Interviewer: This site on a bacterial SH3 domain-containing protein mixes aromatic rings with charged side chains. How does an antibody cover the rings without stripping water from charges that then have no partner?

The target sequence is: METKSYLVVQAHTSAYPEPITFEKGAPLVIGEKYEGPEDWDDWFFCDTPGQRGGWVPAQLIEVINGTNARARDDYTAKELNVREGDALLGLKILNGWCWCSNPDSSESGWVPLANLRETCP

The starting antibody Fv, heavy and light chains, is: VH: EVQLVESGGGLVQPGGSLRLSCAASGFLVEYHILHWVRQAPGKGLEWVASIDPFEDDISYADSVKGRFTISADTSKNTAYLQMNSLRAEDTAVYYCARQPPYDSGSGLRKQPRHYWGQGTLVTVSS VL: DIQMTQSPSSLSASVGDRVTITCRASQSIEDELAWYQQKPGKAPKLLIYSATTLESGVPSRFSGSRSGTDFTLTISSLQPEDFATYYCQQYDSNPWTFGQGTKVEIK

This is the structural model for those sequences.
């Protein structure tokens, strides 16, 4: 996994403050499979106790039986609030979003890749 | 894998009571909004009630307030509609439906699909 | 409550005709509108949700569109199996509200 530097070229503010978030081993209930036009990995809408559900990558889902499952790893759908001109470290890209860290605020989260420009070292 | 199965419909006399069940799979009832919608013979669709167990938010149509009670049993993953003081105009097929959840999660901005059960018939007749 | 005004209440058409059904919401509901098809003695069948998104397995002759608070269901070339009653539904807010229905009959 290669860390890359990004400059925010368009601000992003999360509109939805309660993204699905869980730790490894959390119980999951598997719902509908995402059936969109995008060409990327399978996603399932999952519920987990204590919060409203969300889309979870299939790679993180360990099926126990039927719709009962558990999390293979920690996960959050949290998005990062960023302003134009912010410098970010990007750790991984998923489906047009980048998991970024803001070194000034010590916060991490997903940012739309279209709102970022990779900066050369 | 999301399913809703209604049960408990039947024939009942005016003034009687009946409890409908909506058994859910593929999601946890506690974290979703469920609705009851009915359709009288030859008529359109009429919203009856909704429950959001997570926010403790319950709403009823004016036509059923004080007579019907919506509830959820999270341990059985089932919603209920208790119907009391039934009238002939309550005769309908009763459907259970899940409100599409909203999620802005990483990379995905589309709502999940709508889900409805197949309905259960309630007939109120002398 | 959000009122859904559906028109027409009925129409007669021939196989192959283009059919248009409209719903108007009494206030903004964004794209949170669904269209259903119902045949006699059957449960309603979802055709379109989010105003324009076709449900899986629904023929491509069905389409939905939005202009502000005006929503349209179009059947581009009516088939014998499309004779049914059609309903719109807003799900932007509670209570959910439905149009009164449009019966599509064979001419």
């Amino acid at each position: 996994m290669e860390t890359k530097s990004y400059l925010v070229v368009q601000a992003h503010t999360s509109a939805y403050p309660e993204p699905i978030t869980f730790e490894k081993g959390a119980p999951l209930v598997i719902g509908e499979k995402y059936e969109g036009p995008e060409d990327w990995d399978d996603w399932f809408f999952c519920d987990t106790p204590g919060q409203r559900g969300g889309w979870v990558p299939a790679q993180l889902i360990e099926v126990i039986n039927g719709t009962n499952a558990r999390a293979r790893d920690d996960y959050t759908a949290k998005e990062l609030n960023v302003r134009e001109g912010d410098a970010l470290l990007g750790l991984k890209i998923l489906n047009g979003w980048c998991w970024c860290s803001n070194p000034d605020s010590s916060e991490s989260g997903w940012v739309p890749l279209a709102n970022l420009r990779e900066t050369c070292p | 894998e999301v399913q809703l199965v209604e049960s408990g419909g039947g024939l009942v006399q005016p003034g009687g009571s009946l409890r409908l069940s909506c058994a859910a799979s593929g999601f946890l009832v506690e974290y979703h909004i469920l609705h009851w919608v009915r359709q009288a013979p030859g008529k359109g669709l009429e919203w009856v009630a909704s429950i959001d167990p997570f926010e403790d938010d319950i709403s009823y149509a004016d036509s059923v307030k004080g007579r019907f009670t919506i509830s959820a049993d999270t341990s059985k993953n089932t919603a209920y509609l208790q119907m009391n003081s039934l009238r002939a105009e309550d005769t309908a097929v009763y459907y259970c439906a899940r409100q599409p959840p909203y999620d802005s999660g990483s990379g995905l901005r589309k709502q999940p699909r709508h889900y409805w059960g197949q309905g259960t018939l309630v007939t109120v007749s002398s | 409550d959000i009122q859904m005004t559906q028109s027409p209440s009925s129409l007669s058409a021939s196989v192959g005709d283009r059919v248009t059904i409209t719903c108007r919401a009494s206030q903004s509901i964004e794209d949170e509108l669904a269209w259903y098809q119902q045949k006699p003695g059957k449960a309603p069948k979802l055709l379109i949700y989010s105003a324009t998104t076709l449900e899986s397995g629904v023929p491509s002759r069905f389409s939905g569109s939005r202009s502000g608070t005006d929503f349209t269901l179009t059947i581009s070339s009516l088939q014998p199996e499309d004779f049914a009653t059609y309903y719109c539904q807003q799900y932007d807010s509670n209570p959910w509200t439905f149009g009164q229905g449009t019966k599509v009959e064979i001419k």

Designer: We can compare each variant with the running best, initially that Fv. All structures and effects here are computed, not measured by experiment. Numbering runs sequentially along each chain, without an antibody scheme.

Interviewer: What happens with heavy phenylalanine 27 to lysine, tyrosine 31 to glutamate and serine 104 to leucine?

Designer: This variant is predicted to bind far worse, so the starting design stays. No reliable pose emerges, leaving its contacts unknown. Originally, heavy Phe27 only grazes the target, heavy Ser104 rests on target Tyr16, and heavy Tyr31 covers target Pro49, Gly50 and Gln51. Losing that cover may hurt, but the changes cannot be separated.

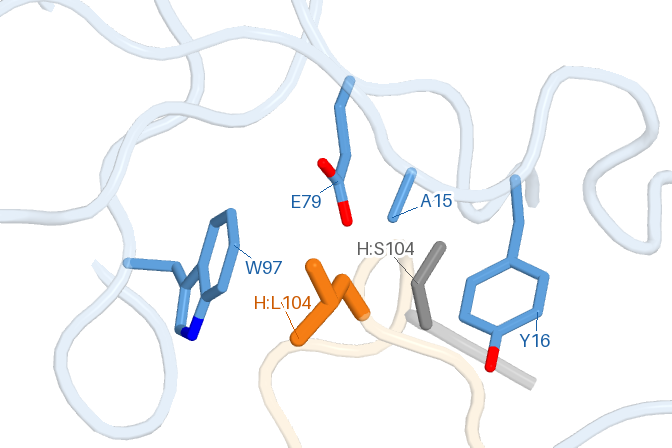
Heavy serine 104 to leucine is shown with the old side chain gray, the new one orange, and target Ala15, Tyr16, Glu79 and Trp97 blue. In every panel, a dashed line is a polar contact in that particular model; the discussion ignores those that don't recur across predictions.

Interviewer: And heavy phenylalanine 54 to tyrosine, aspartate 103 to glycine and glycine 107 to glutamate?

Designer: The predicted effect is positive, and this becomes the running best. In CDR-H2, heavy Tyr54 reaches target Gln51 as well as Arg52. In CDR-H3, heavy Gly103 gives up packing against target Trp55, while heavy Glu107 gains target Trp40 despite the like charge of nearby Glu38. The added packing may outweigh those costs.

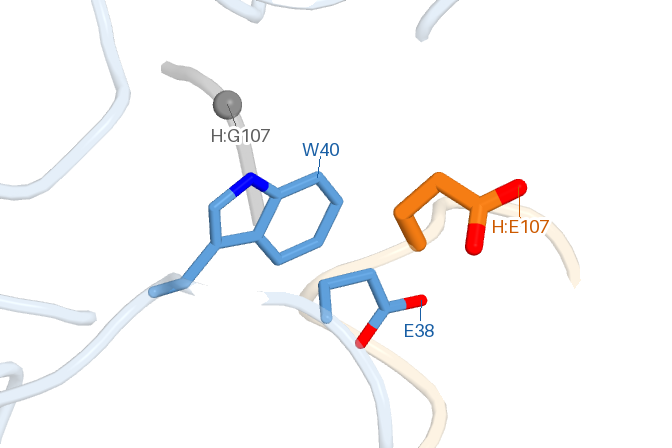
Heavy glycine 107 to glutamate appears beside target Glu38 and Trp40, with the old binder overlaid on the new pose.

Interviewer: What about heavy arginine 109 to aspartate and proline 112 to leucine?

Designer: The pair is predicted to bind better, and both carry forward. Heavy Asp109 hydrogen-bonds to target Trp55, which the arginine only brushes. Heavy Leu112 lies against target Phe45 and Trp55, as the proline does. Other CDR-H3 contacts appear, including a hydrogen bond from heavy Ser106 to target Glu79, so the loop may settle more closely overall.

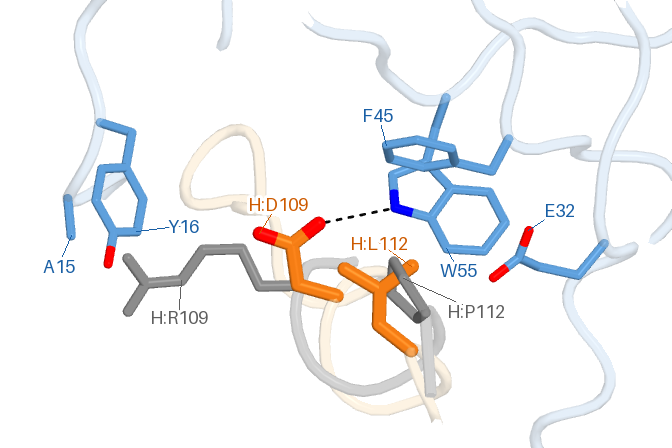
Heavy proline 112 to leucine and arginine 109 to aspartate are drawn with target Tyr16, Glu32, Phe45 and Trp55.

Interviewer: How do heavy aspartate 52 to glutamate and glycine 105 to asparagine fare?

Designer: They score about level with the running best and are not kept. Either acid at heavy 52 forms a salt bridge with target Arg52. Heavy Asn105 adds a hydrogen bond to target Glu79 and packing against Trp97, but several other contacts with target Arg52 disappear, perhaps cancelling the gain.

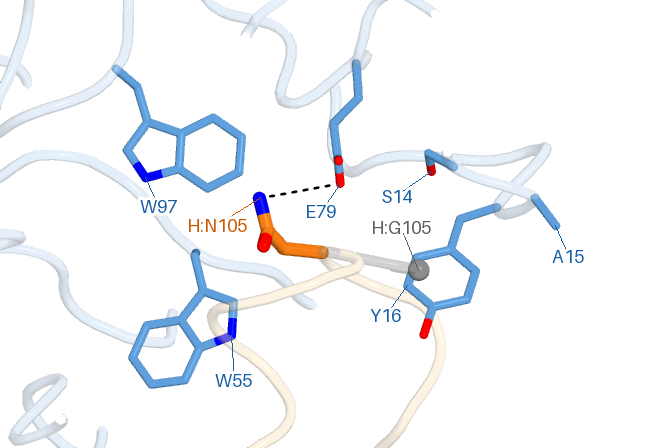
Heavy glycine 105 to asparagine is shown among target Tyr16, Trp55, Glu79 and Trp97.

Interviewer: And heavy phenylalanine 27 to tyrosine with tyrosine 54 to aspartate?

Designer: The predicted effect is neutral, so the running best stands. Heavy 27 remains peripheral. Heavy Asp54 loses the ring's contact with target Arg52, and heavy Asp52 loses its salt bridge. New CDR-H3 contacts with target Glu32 and Glu35 may compensate.

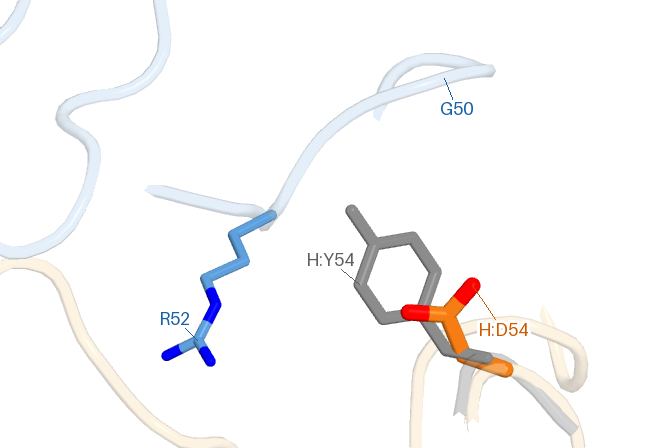
Heavy tyrosine 54 to aspartate appears with target Gly50 and Arg52.

Interviewer: What follows from heavy tyrosine 31 to aspartate, aspartate 109 to asparagine and leucine 112 to glycine?

Designer: Together they are predicted to destabilize the complex greatly, and are dropped. In CDR-H1, heavy Asp31 gives up target Pro49 and Gly50 and brings negative charge near target Asp47. Heavy Gly112 has no side chain to cover target Phe45 and Trp55, and heavy Asn109 loses the hydrogen bond to that tryptophan. Lost packing and repulsion are both plausible causes.

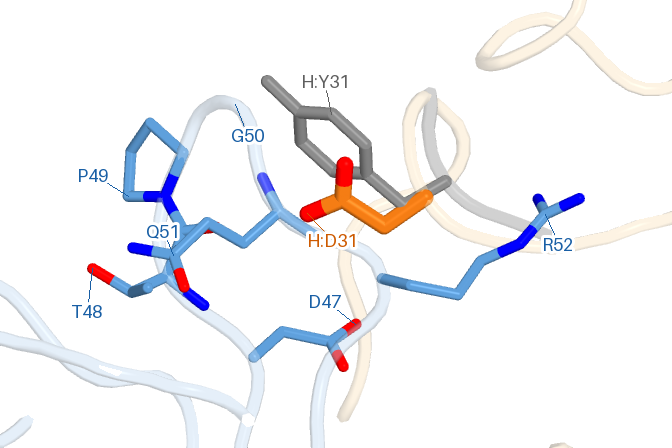
Heavy tyrosine 31 to aspartate is drawn beside the target stretch from Asp47 to Arg52.

Interviewer: What about heavy proline 53 to alanine, glycine 105 to leucine and aspartate 109 to asparagine?

Designer: This set is predicted to be advantageous and becomes the running best. Where glycine merely skims the surface, heavy Leu105 nestles against target Trp43, Glu79, Trp97 and Trp110. Burying a nonpolar side chain among indole rings is a likely benefit, though no variant isolates it. Heavy Asn109 keeps the hydrogen bond to target Trp55, so that bond needs no charge, and heavy Ala53 makes no lasting contact. The CDR-H3 backbone also gains hydrogen bonds to target Tyr16 and Trp55.

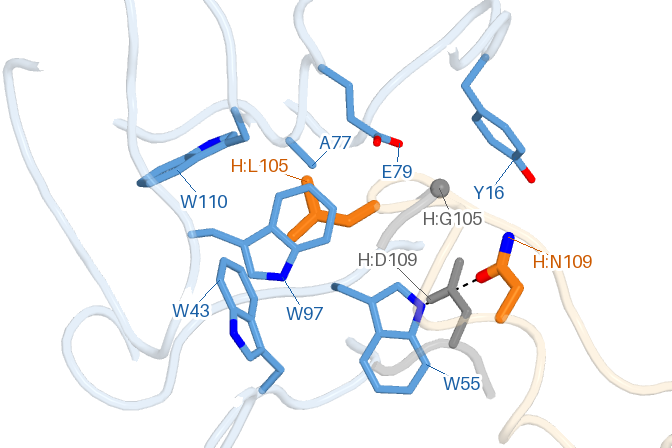
Heavy glycine 105 to leucine and aspartate 109 to asparagine appear with target Trp43, Trp55, Glu79, Trp97 and Trp110, the old binder overlaid on the new pose.

Interviewer: And heavy glycine 26 to leucine with leucine 112 to isoleucine?

Designer: That scores below the running best and is set aside. Heavy Ile112 retains target Phe45 and Trp55 but loses Glu32. Heavy Leu26 reaches target Thr67, while heavy Val2 and Leu28 lose target Gly31 and Pro49, respectively. Either added bulk in CDR-H1 or isoleucine's branching near the backbone could disturb the fit.

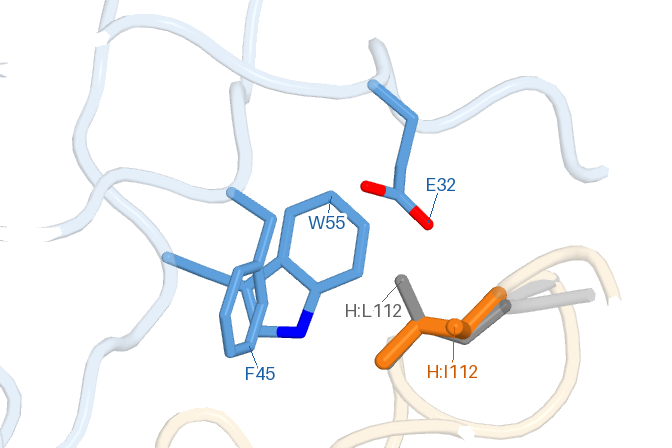
Heavy leucine 112 to isoleucine is shown with target Glu32, Phe45 and Trp55.

Interviewer: How about heavy histidine 32 to tryptophan, leucine 105 to asparagine and leucine 112 to phenylalanine?

Designer: The predicted effect is strongly negative, and none is kept. Heavy Trp32 preserves the hydrogen bond to target Asp47, and heavy Phe112 keeps the leucine's partners. Heavy Asn105, however, leaves the tryptophans for target Ser14, Ala15 and Tyr16, and heavy Tyr102 loses its hold on that tyrosine. The polar replacement at heavy 105 seems the likeliest cause.

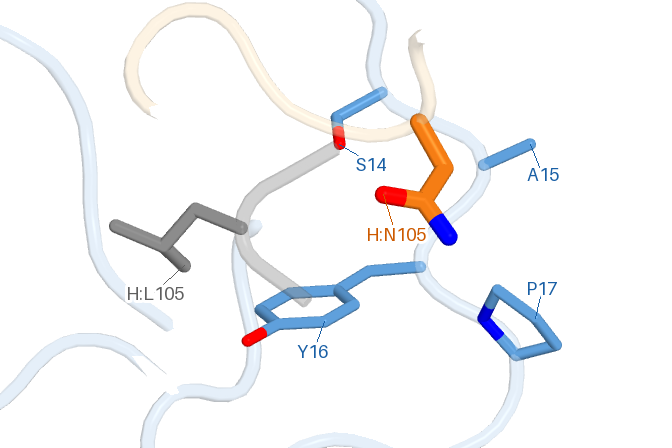
Heavy leucine 105 to asparagine appears beside target Ser14 through Pro17, with the old binder overlaid on the new pose.

Interviewer: What of heavy tyrosine 54 to phenylalanine, leucine 105 to glycine and leucine 112 to proline?

Designer: These reversions are predicted to bind far worse, so the running best holds. Heavy Phe54 still meets target Gln51 and Arg52. Heavy Gly105 vacates the tryptophan cluster, and heavy Pro112 keeps only target Phe45. That points to the two leucines, without telling us their shares.

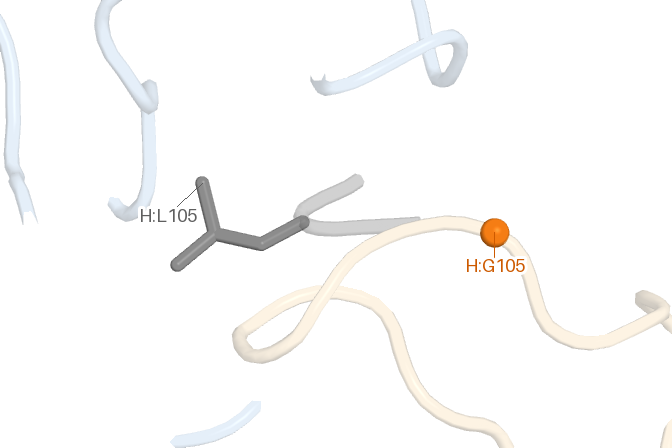
Heavy leucine 105 to glycine is shown with the old binder overlaid on the new pose.

Interviewer: And heavy serine 106 to threonine with leucine 108 to glycine?

Designer: The pair is predicted to be damaging and is not carried forward. Heavy Leu108 spans target Tyr34, Trp40, Trp43, Trp55 and Trp97, an aromatic surface that glycine can hardly reach. Heavy Thr106 still bonds to target Ser14 but loses the side-chain hydrogen bond to Glu79. Both losses may contribute.

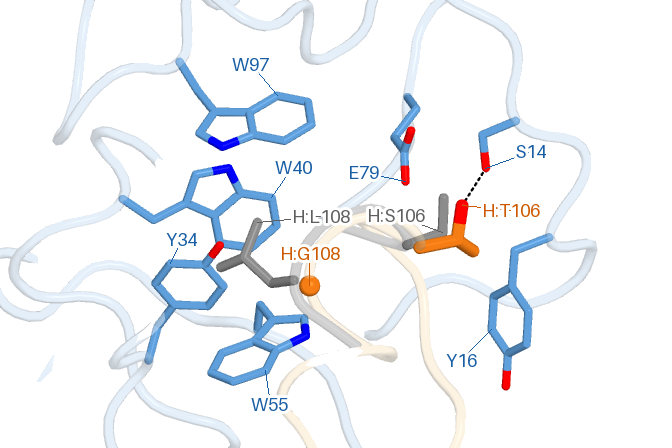
Heavy serine 106 to threonine and leucine 108 to glycine are drawn with target Ser14, Tyr34, Trp40, Trp55, Glu79 and Trp97.

Interviewer: What happens with heavy arginine 98 to lysine and glycine 103 to methionine?

Designer: This variant scores far below the running best and is discarded. Lysine keeps the charge but not the salt bridge to target Glu32, perhaps because it lacks arginine's reach and broad hydrogen-bonding tip. Heavy Met103 presses against target Tyr16 and Phe45, while heavy Tyr102 and Ser104 lose that tyrosine, suggesting that methionine displaces its neighbours.

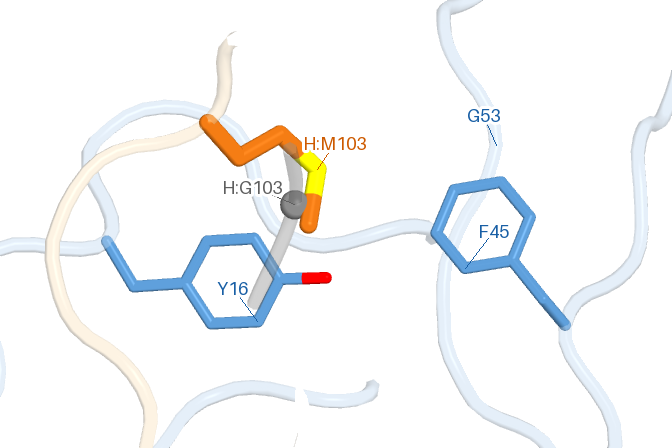
Heavy glycine 103 to methionine appears with target Tyr16, Phe45 and Gly53, the old binder overlaid on the new pose.

Interviewer: And heavy tyrosine 54 to phenylalanine, glycine 103 to glutamate and glutamate 107 to proline?

Designer: Much worse binding is predicted, so these are dropped. Heavy Phe54 keeps its partners, while heavy Glu103 only grazes target Tyr16. Heavy Pro107 retains target Trp40 but loses Trp97 and the hydrogen bond to His12. Neighbouring contacts go too, so replacing a flexible glycine and adding a rigid proline may distort the loop.

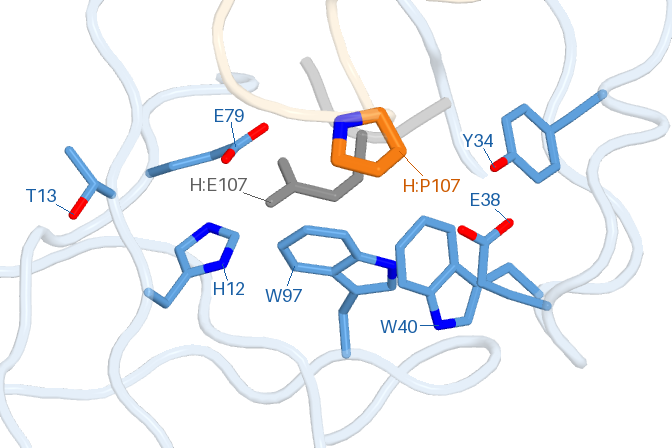
Heavy glutamate 107 to proline is shown among target His12, Glu38, Trp40, Glu79 and Trp97.

Interviewer: How do heavy aspartate 52 to tyrosine and serine 104 to glycine fare?

Designer: They are predicted to be tolerated, with no gain, and the running best stays. Heavy Tyr52 forfeits the salt bridge to target Arg52. Heavy Gly104 loses target Tyr16, Pro19, Ala77 and Glu79, keeping its backbone hydrogen bond with Trp55. The contacts do not explain why this costs so little.

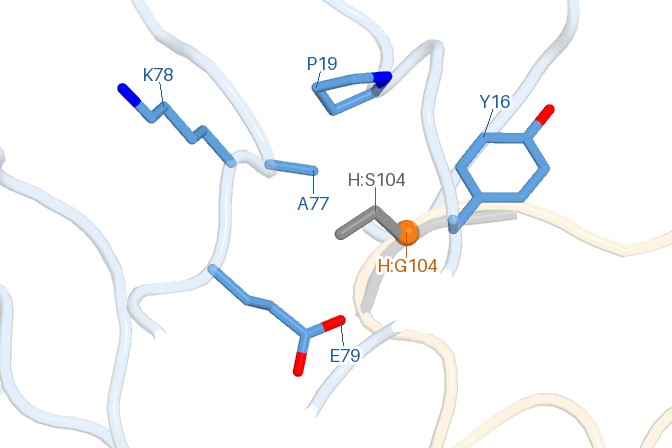
Heavy serine 104 to glycine is drawn with target Tyr16, Pro19, Ala77 and Glu79.

Interviewer: What about heavy phenylalanine 27 to leucine, tyrosine 54 to tryptophan and tyrosine 115 to lysine?

Designer: Predicted binding is essentially unchanged, and none is adopted. Heavy Leu27 stays marginal, heavy Trp54 adds target Gly50, and heavy Lys115 leans on target Glu32 without forming a salt bridge. Extra contact here apparently buys little.

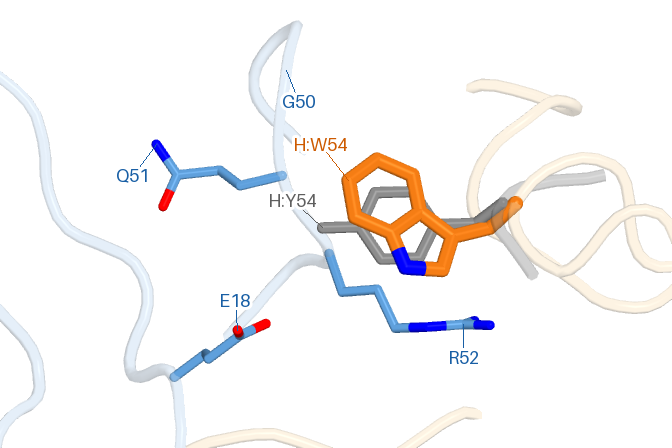
Heavy tyrosine 54 to tryptophan appears beside target Glu18, Gly50, Gln51 and Arg52.

Interviewer: And heavy phenylalanine 27 to tyrosine with tyrosine 115 to histidine?

Designer: It scores about the same as the running best, which remains. Heavy Tyr27, like the phenylalanine, only brushes target Val29 and Asp47. Heavy His115 gains a hydrogen bond to target Glu32, which may simply replace one to water.

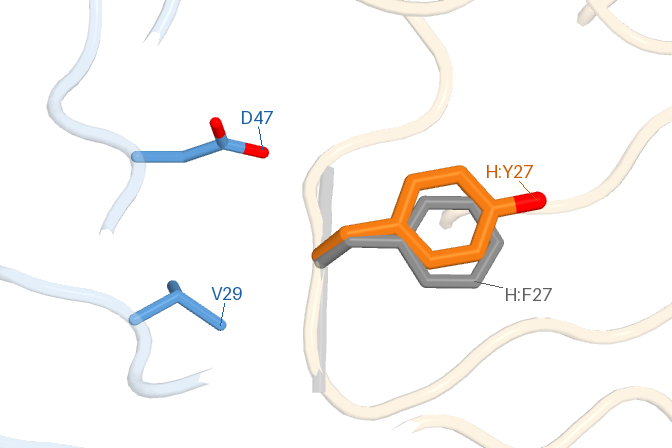
Heavy phenylalanine 27 to tyrosine is shown with target Val29 and Asp47.

Interviewer: Which design comes out best overall?

Designer: The one carrying heavy Ala53, Tyr54, Gly103, Leu105, Glu107, Asn109 and Leu112, with the light chain unchanged. It is predicted to bind far better than the start, with a confidently modelled interface.

Its sequence is: VH: EVQLVESGGGLVQPGGSLRLSCAASGFLVEYHILHWVRQAPGKGLEWVASIDAYEDDISYADSVKGRFTISADTSKNTAYLQMNSLRAEDTAVYYCARQPPYGSLSELNKQLRHYWGQGTLVTVSS VL: DIQMTQSPSSLSASVGDRVTITCRASQSIEDELAWYQQKPGKAPKLLIYSATTLESGVPSRFSGSRSGTDFTLTISSLQPEDFATYYCQQYDSNPWTFGQGTKVEIK

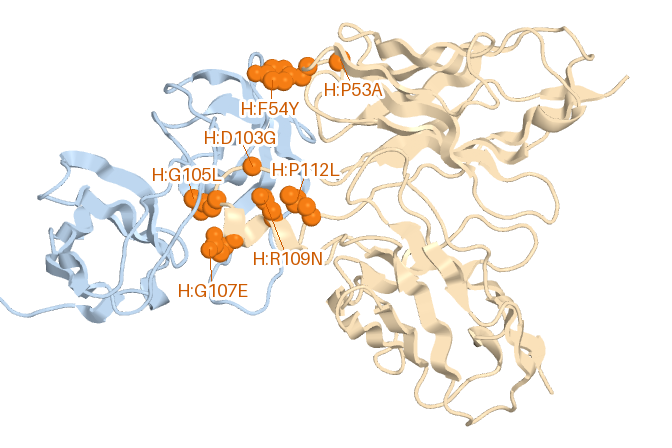
The whole final complex shows the target in pale blue, the binder in pale orange, and side chains that differ from the start as orange spheres.

Interviewer: So what does this target want from a binder?

Designer: The predictions favor a heavy CDR-H3 that lays leucines on the target's aromatic surface: heavy Leu105 and Leu108 among the tryptophans, and heavy Leu112 on target Phe45 and Trp55. Polar partners surround them, with heavy Arg98 pairing with target Glu32, heavy Ser106 with target Glu79, heavy Glu107 with target His12, and heavy Asn109 with target Trp55. They also favor heavy Tyr31 over the target loop from Pro49 to Gln51, and glycine at heavy 103. Heavy 27, 52, 54 and 115 accept more variety.

Because the changes come in groups, each preference is an inference. The predictions argue against small or polar replacements for those leucines, an acid at heavy 31 near target Asp47, lysine at heavy 98, long side chains at heavy 103 and proline at heavy 107.